Q: The target is a DUF5655 domain-containing protein from Pseudomonadota, possibly just one domain of it. The site spans several helices and neighboring loops, and the binder is a nanobody.

Target sequence: MGVSGGKAKKAAANSVLTERQQKWFASVEASLERDTGKSIVEWVKIAKKCPETAPRKRAQWFRDKYGLGVNRIAHIVSVAFPGGPSWDEPDALLDQLWKEKDGRAIYEAVVKLVRKEFPEAVIGPRKTFVSFSRKVQFAGILPSKVGKAEIGLPLPVSASKRLEPMKRRPWAEKHSGLLVLYSPKDVDAEVKRLLTLAWAKGA

Starting nanobody: QLQLVESGGGLVQAGGSMRLSCAASGFTDIDIMGWHRQAPGKQRELVAKIKDGITSYDDSVKGRFTISRDNTKNTVYLQMNSLKVEDTAVYYCAARLRVKDVNLGYWGQGTQVTVSS

Computed backbone of the complex, before any changes:
Amino acid sequence: MGVSGGKAKKAAANSVLTERQQKWFASVEASLERDTGKSIVEWVKIAKKCPETAPRKRAQWFRDKYGLGVNRIAHIVSVAFPGGPSWDEPDALLDQLWKEKDGRAIYEAVVKLVRKEFPEAVIGPRKTFVSFSRKVQFAGILPSKVGKAEIGLPLPVSASKRLEPMKRRPWAEKHSGLLVLYSPKDVDAEVKRLLTLAWAKGA
Amino acid sequence: QLQLVESGGGLVQAGGSMRLSCAASGFTDIDIMGWHRQAPGKQRELVAKIKDGITSYDDSVKGRFTISRDNTKNTVYLQMNSLKVEDTAVYYCAARLRVKDVNLGYWGQGTQVTVSS
């Protein structure tokens, strides 16, 4: 199981990169390791422990804790959280994604739960959703037109009365159960149980 | 080395003009270049950006500032006219790389612009 993990991450990133871009990444990361004593893999693990999801707050966290320069922080974050916001998009990508405040509150409650229960989970903000990953994505969350937020899970609808059938989404490969949430109070023990089952499947 | 080096900042009187330059080196495939600014005690804000000749500006600078790019030099410029005291800030160059499905944004170190009344 461990042999394909590194190859899967590299394959996903490298499948969209030209050979020139691959050489560029290698060169930048070699310089980072030479100057800091830590590989990009080690820096990515550090980034994944960051409690912040907003780009500006993540940058501050790195600067405060590790004294890194702005471009090295940007590089590390881009590798750790691919598809996240960049400076050329509206300033609070998460604020734009979670424009509706009730949905934002639910998102934050779920992130708090995931951080507490699955400290190794990778939380990856994207333009249209936020991914939760172990070795593979085990859940995704986005704003809901039916409720306020919805979570896609790789679980059958029978796993809970609260799960609904999920139409396939481009970001939710092999997800079959949809959990619609209406308030932060809905982020309860049943949600924790379902995320735990999904976490086990992402091994 | 990945470098975005700003130049052209300094002191100017209100109503005056100034041109900032930013040269990028060590980058592959730059997609978008732009300028941000940060006034004392405030958050950094996007001022202008340019992608494939298409420009975008913050409302506070429209009609006064012009962004342009020389792709042969990987250099972006910000022409600032009719400067106001409120334009006083550190101005940061930014670049985003053309890497599909990966958002790679990088920053310069900044140049001070001070507009006196």

How do they meet?

A: The binder's CDR1 and CDR3 loops lie against target Trp24, while CDR and framework residues surround target Trp87. Numbering is sequential along each chain, without an antibody scheme. All structures and outcomes here are computed rather than measured, and real binding may differ.

Q: Taking the start as the reference, what does Val102Phe + Leu104Ser do in CDR3?

A: It is predicted to strengthen binding, and becomes the reference. Val102 only grazes target Ser78, whereas the larger phenylalanine lies against target Phe25, His75, Ser78 and Val79. Ser104 gives up leucine's contact with Phe25 but hydrogen-bonds to Ser78. Covering a largely hydrophobic patch and pairing a hydroxyl may both help.

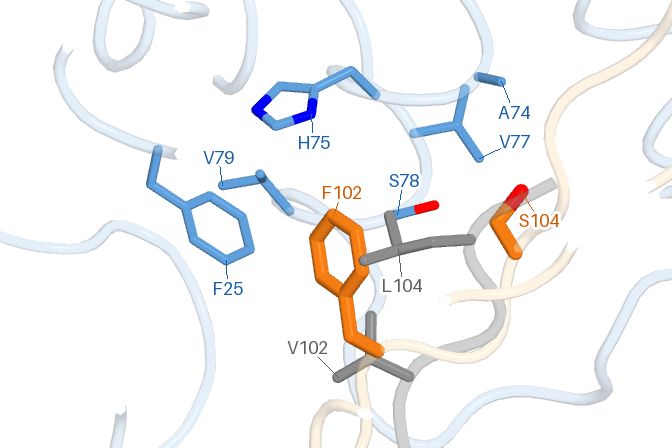
Val102Phe + Leu104Ser, with old side chains gray, new ones orange, and target residues including Phe25, His75 and Ser78 blue. These views use one predicted model apiece and draw its polar contacts as dashes; the text follows the consensus of the predictions, so the two can differ.

Q: What about Lys100Ala + Ser104Val, in the same loop?

A: Predicted binding is weaker. Position 100 only brushes target Ser15 with either side chain. Valine still touches target Ser78 but has no hydroxyl to bond with it, a plausible cause of the decline.

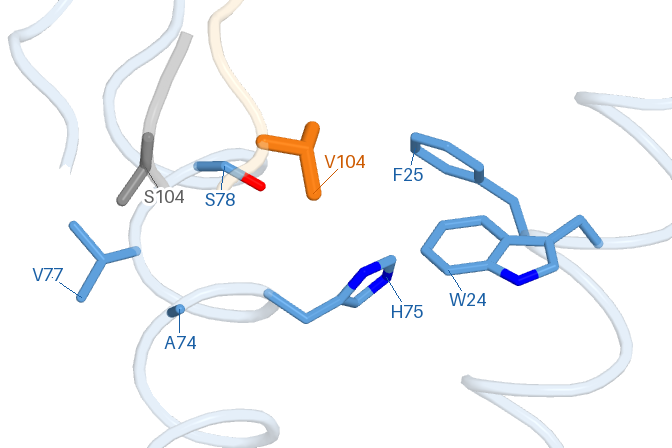
Ser104Val beside target Ala74, His75 and Ser78.

Q: And Arg96Tyr + Phe102Ser, also in CDR3?

A: This mutant is far less likely to bind, by the model, and cannot be placed reliably. In the reference, Arg96 hydrogen-bonds to target Ser86, lies against Trp87 and forms a salt bridge with Asp88. Losing its charge, the binder's Phe102 ring, or both could be responsible.

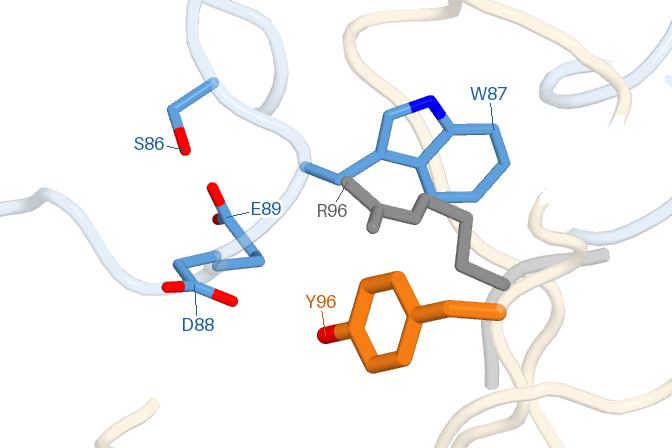
Arg96Tyr with target Ser86, Trp87, Asp88 and Glu89.

Q: How does Ser104Val + Gly105Asp fare?

A: It is predicted to destabilize the complex greatly, leaving its geometry uncertain. The hydroxyl that bonds to target Ser78 is gone. Binder Gly105 sits lightly against target Ala74 and Trp87, where a charged side chain may not fit.

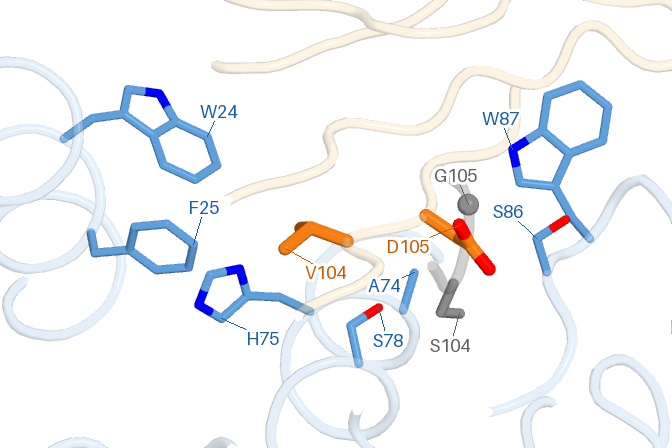
Ser104Val + Gly105Asp overlaid on the reference pose, near target Ala74, Ser78 and Trp87.

Q: What happens with Phe102Ala + Ser104Val?

A: The pair is predicted to diminish binding. Alanine loses the ring's contacts with target Phe25, His75, Ser78 and Val79, and merely skims Gly83. A methyl group seems too small for that patch, though valine also removes the hydrogen bond to Ser78.

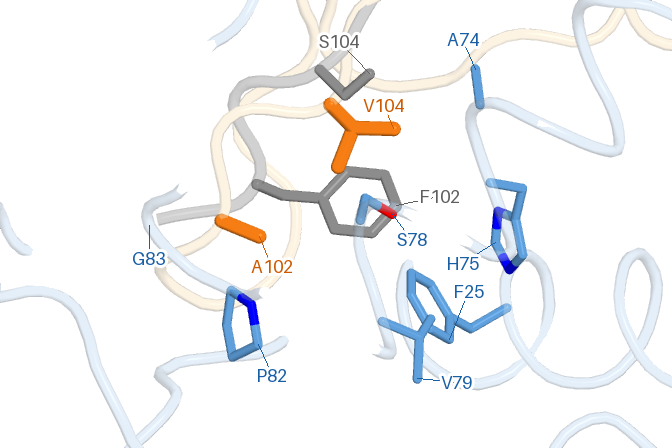
Phe102Ala + Ser104Val among target Phe25, Ser78, Val79 and Gly83.

Q: And Asp29His + Ala95Met, in CDR1 and CDR3?

A: Predicted binding is much weaker, with no dependable arrangement. Asp29 makes a salt bridge with target Arg20 and a hydrogen bond to Gln21, and histidine lacks its negative charge. Binder Ala95 bonds through its backbone to target Trp87, so a bulky methionine might crowd that spot.

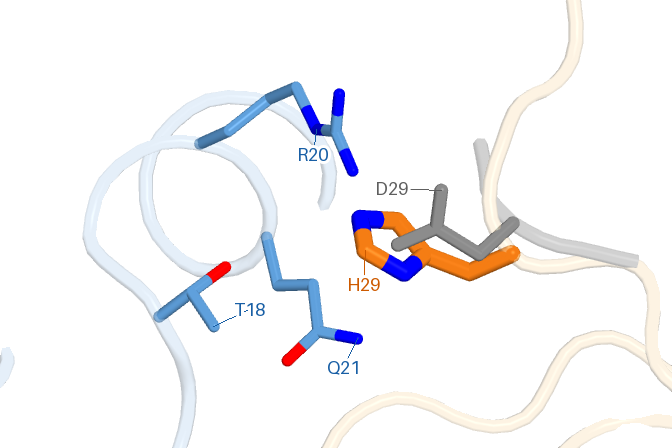
Asp29His overlaid on the reference pose, near target Thr18, Arg20 and Gln21.

Q: What does Lys100Leu + Ser104Val give?

A: It is predicted to weaken binding. Leucine reaches target Val16, where lysine only brushes Ser15. Valine touches target Ala74 and Ser78 but loses the hydrogen bond, and binder Lys49 loses a salt bridge to target Asp88. These losses could mask a benefit from leucine.

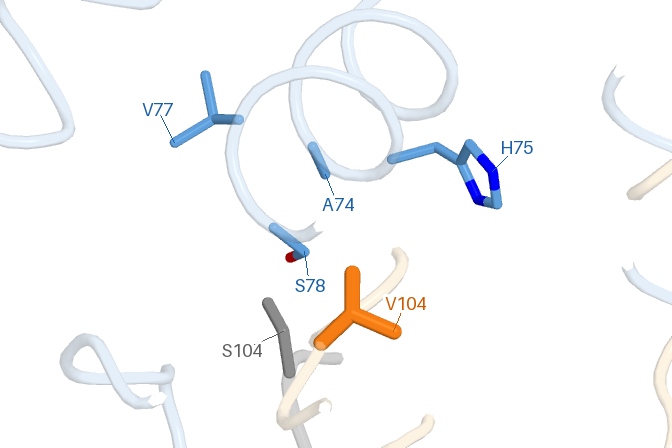
Ser104Val facing target Ala74, His75, Val77 and Ser78.

Q: How about Gly26Trp + Asp101Leu, in CDR1 and CDR3?

A: The mutant is less likely to bind, by the model. Gly26 and Asp101 make backbone hydrogen bonds to target Trp24 and Gly83, respectively. Their replacements instead rest against Trp24 and Pro82, suggesting that extra hydrophobic bulk does not repay those bonds.

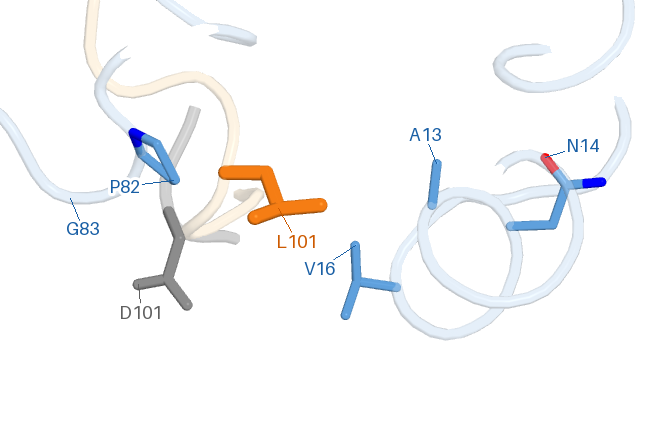
Asp101Leu near target Val16, Pro82 and Gly83.

Q: And Ile32Arg + Val99His, in those same loops?

A: The swaps are predicted to destabilize the complex. Arg32 keeps the contact with target Trp87 and gains a salt bridge to Asp88, but binder Arg96 loses its own, so the arginines may compete. His99 bonds to the backbone of target Val16 while giving up valine's hydrophobic contact with Phe25.

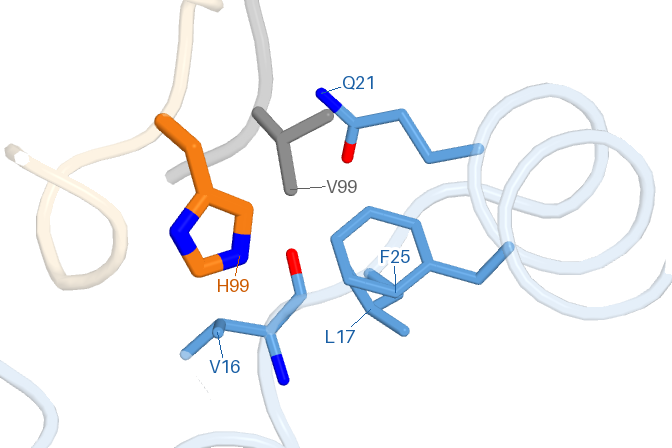
Val99His with target Val16, Leu17, Gln21 and Phe25.

Q: What of Asp101Asn + Tyr106Phe, both in CDR3?

A: They are predicted to weaken binding sharply, and no reliable placement emerges. Tyr106 touches target Asn71, Ala74 and His75 and hydrogen-bonds to His75, so its hydroxyl may matter. Asparagine could in principle keep the backbone bond to target Gly83, but the lost charge cannot be ruled out as a cause.

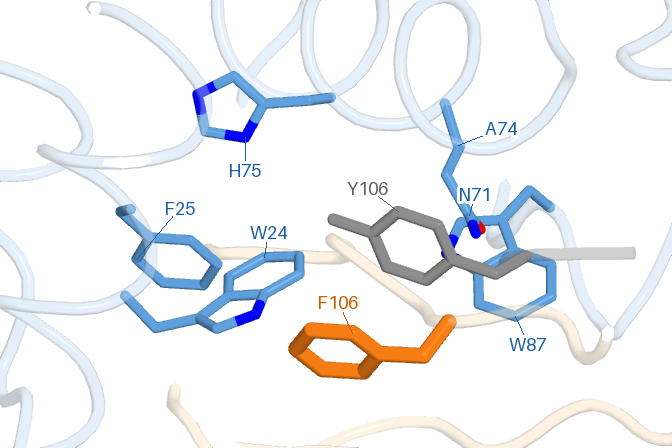
Tyr106Phe beside target Asn71, Ala74 and His75.

Q: What follows from Asp29Asn + Phe102Tyr?

A: Binding is far less likely, by the model, which settles on no clear arrangement. Asparagine removes the charge that pairs with target Arg20. Tyrosine adds a hydroxyl that may be hard to accommodate near target Phe25 and Val79.

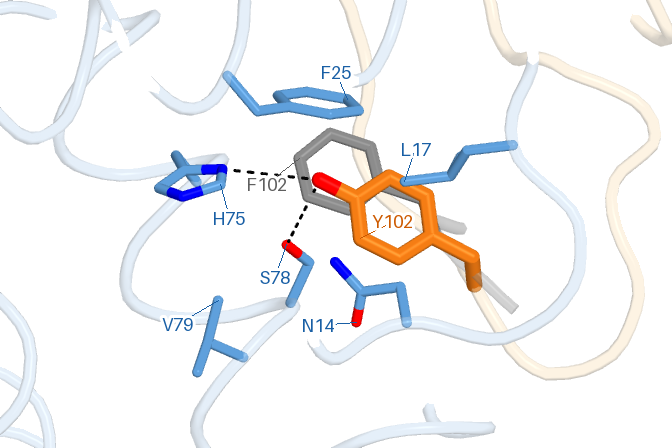
Phe102Tyr among target Phe25, His75, Ser78 and Val79.

Q: And Asp29Glu + Val99Ile?

A: Predicted binding is stronger, making this the new reference. Glutamate keeps the salt bridge to target Arg20, though not the hydrogen bond to Gln21. Isoleucine stays against target Phe25 and trades Leu17 for Gln21. Each keeps its chemistry with more reach, which may improve the fit, but the contacts do not clearly explain the gain.

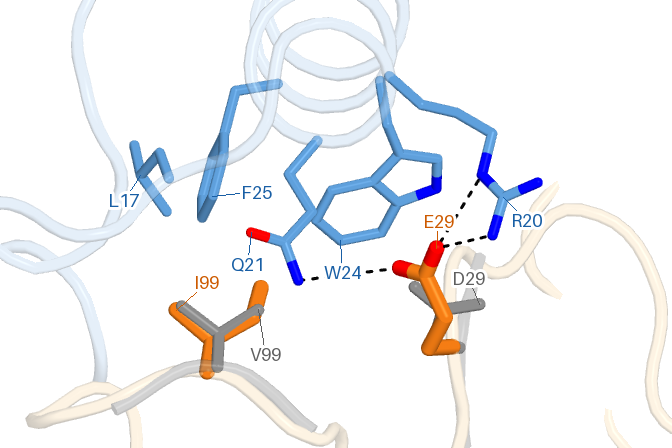
Asp29Glu + Val99Ile near target Arg20, Gln21 and Phe25.

Q: How does Leu97Val + Lys100Leu do in CDR3?

A: It is predicted to boost binding greatly, and is carried forward as the reference. Lys100 has no steady partner, whereas leucine nestles against target Ser15, Val16 and Leu17, a largely hydrophobic stretch that probably suits it. The smaller Val97 still touches target Trp24, and binder Thr28 gains hydrogen bonds to target Arg20. Either swap may contribute.

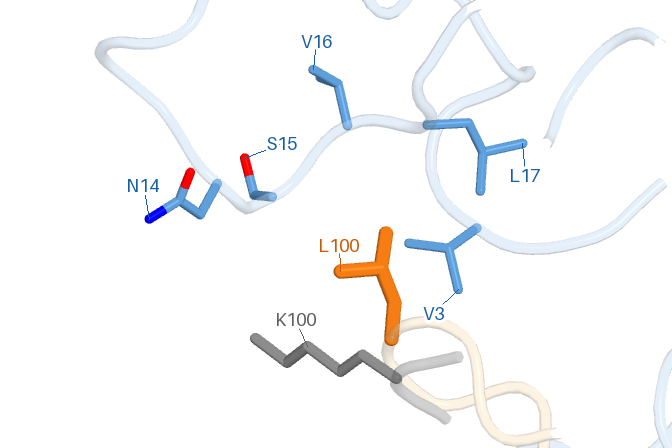
Lys100Leu alongside target Ser15, Val16 and Leu17.

Q: What does Ser104Val + Gly105Asp do on this reference?

A: Again it is predicted to destabilize the complex severely, with no trustworthy placement. In the reference, Ser104 now bonds to target Ser78 and the backbone of Ala74, and Gly105 bonds through its backbone to target Ser86. The swaps probably disrupt this close polar fit.

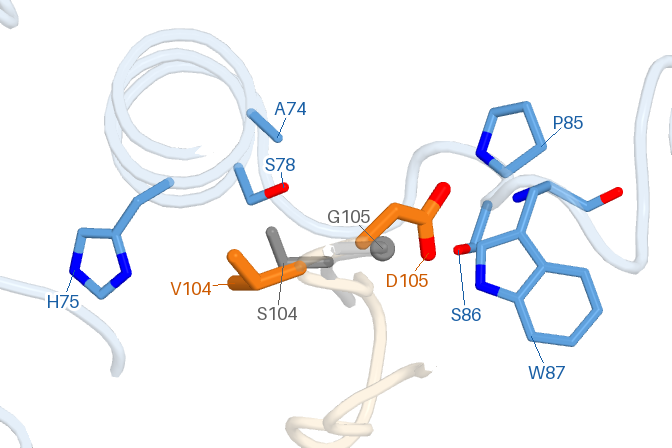
Ser104Val + Gly105Asp overlaid on the reference pose, near target Ala74, Ser78 and Ser86.

Q: And Asp101Ala + Phe102Tyr?

A: Predicted binding is far weaker, and the binder shifts. Alanine loses target Pro82 and the backbone bond to Gly83, only grazing Ser86. Tyrosine leaves the patch around target Trp24, Phe25 and Val79 for Gly83, consistent with its hydroxyl being unwelcome there, though either swap could drive the shift.

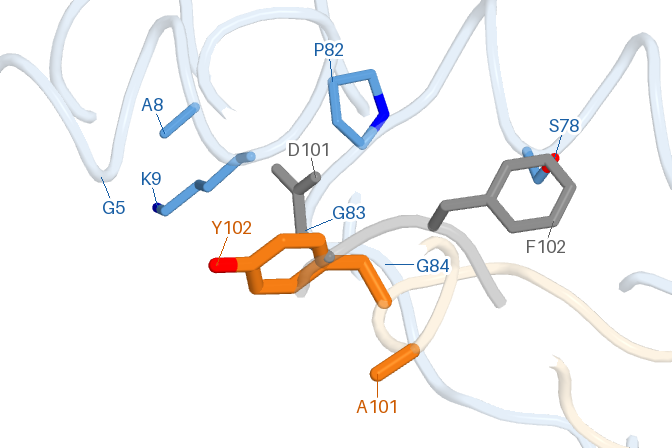
Asp101Ala + Phe102Tyr near target Ser78, Pro82 and Gly83.

Q: What about Phe102Tyr + Ser104Val?

A: This mutant is much less likely to bind, by the model, and its position is unresolved. It adds a hydroxyl at the hydrophobic patch and removes the one facing target Ser78, plausibly mismatching both surfaces.

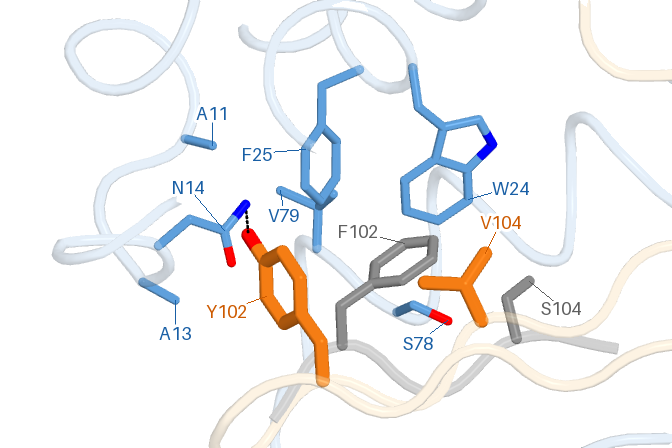
Phe102Tyr + Ser104Val with target Trp24, Phe25, Ser78 and Val79.

Q: How does Gly26Thr + Ser104Arg compare?

A: It is predicted to diminish binding greatly, without a dependable structure. Threonine may distort the backbone that bonds to target Trp24, and arginine is probably too long for serine's place beside target Ala74 and Ser78.

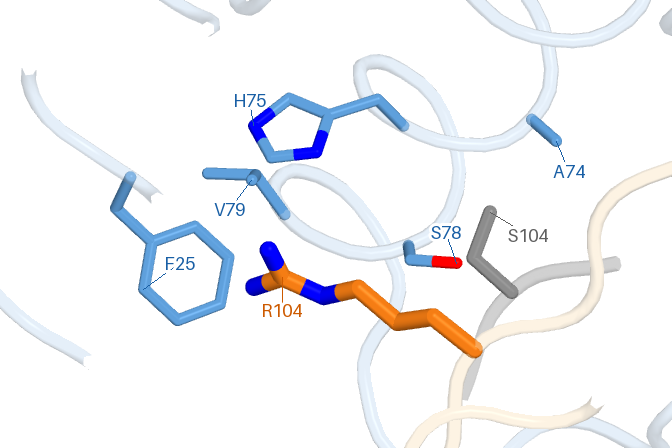
Ser104Arg near target Phe25, Ala74 and Ser78.

Q: And Val97Leu + Ser104Leu, restoring two starting residues?

A: Predicted binding is much weaker. Leu97 still meets target Trp24, but Leu104 touches target Ser78 without serine's hydrogen bonds. Binder Thr28 also loses its bonds to target Arg20. This suggests that at least one of the smaller residues matters.

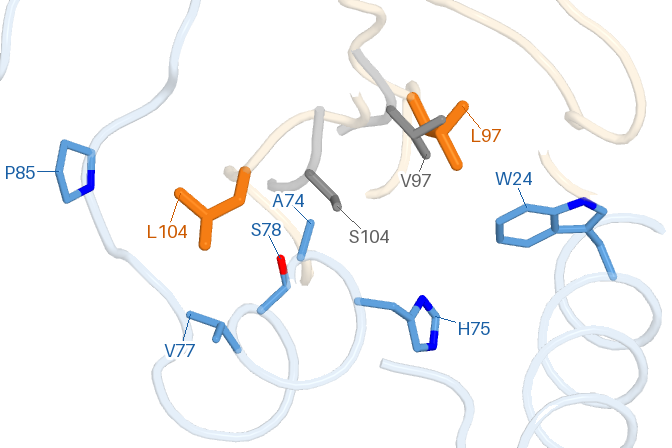
Val97Leu + Ser104Leu beside target Trp24, Ala74 and Ser78.

Q: Which design comes out best overall?

A: The one carrying Asp29Glu + Leu97Val + Val99Ile + Lys100Leu + Val102Phe + Leu104Ser. Its predicted binding is far stronger than the start's, and its interface is modelled with confidence.

Final sequence: QLQLVESGGGLVQAGGSMRLSCAASGFTEIDIMGWHRQAPGKQRELVAKIKDGITSYDDSVKGRFTISRDNTKNTVYLQMNSLKVEDTAVYYCAARVRILDFNSGYWGQGTQVTVSS

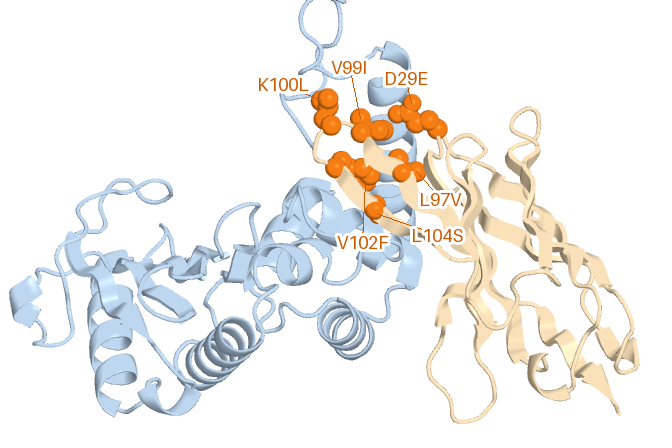
The final complex, with the target pale blue, the binder pale orange and side chains changed from the start as orange spheres.

Q: So what does this target want from a binder?

A: The predictions favor hydrophobic CDR3 side chains: Phe102 against target Trp24, Phe25 and Val79, Val97 and Ile99 by Trp24, and Leu100 along target Ser15 to Leu17. They favor small residues nearby, with Ser104 bonding to target Ala74 and Ser78, and Gly105 to Ser86. They also favor an acidic residue at binder position 29 near target Arg20 and Gln21, and keeping Arg96 for target Asp88, Tyr106 for target His75, and the backbone bonds of binder Gly26 and Asp101. Binder Ile32, His36, Leu46, Lys49 and Trp107 continue to enclose target Trp87.

Mutants with tyrosine or a small residue at 102, a bulkier residue at 104, or no negative charge at 29 or 101 are disfavored. Since the swaps all come in pairs, these single-position preferences remain inferences.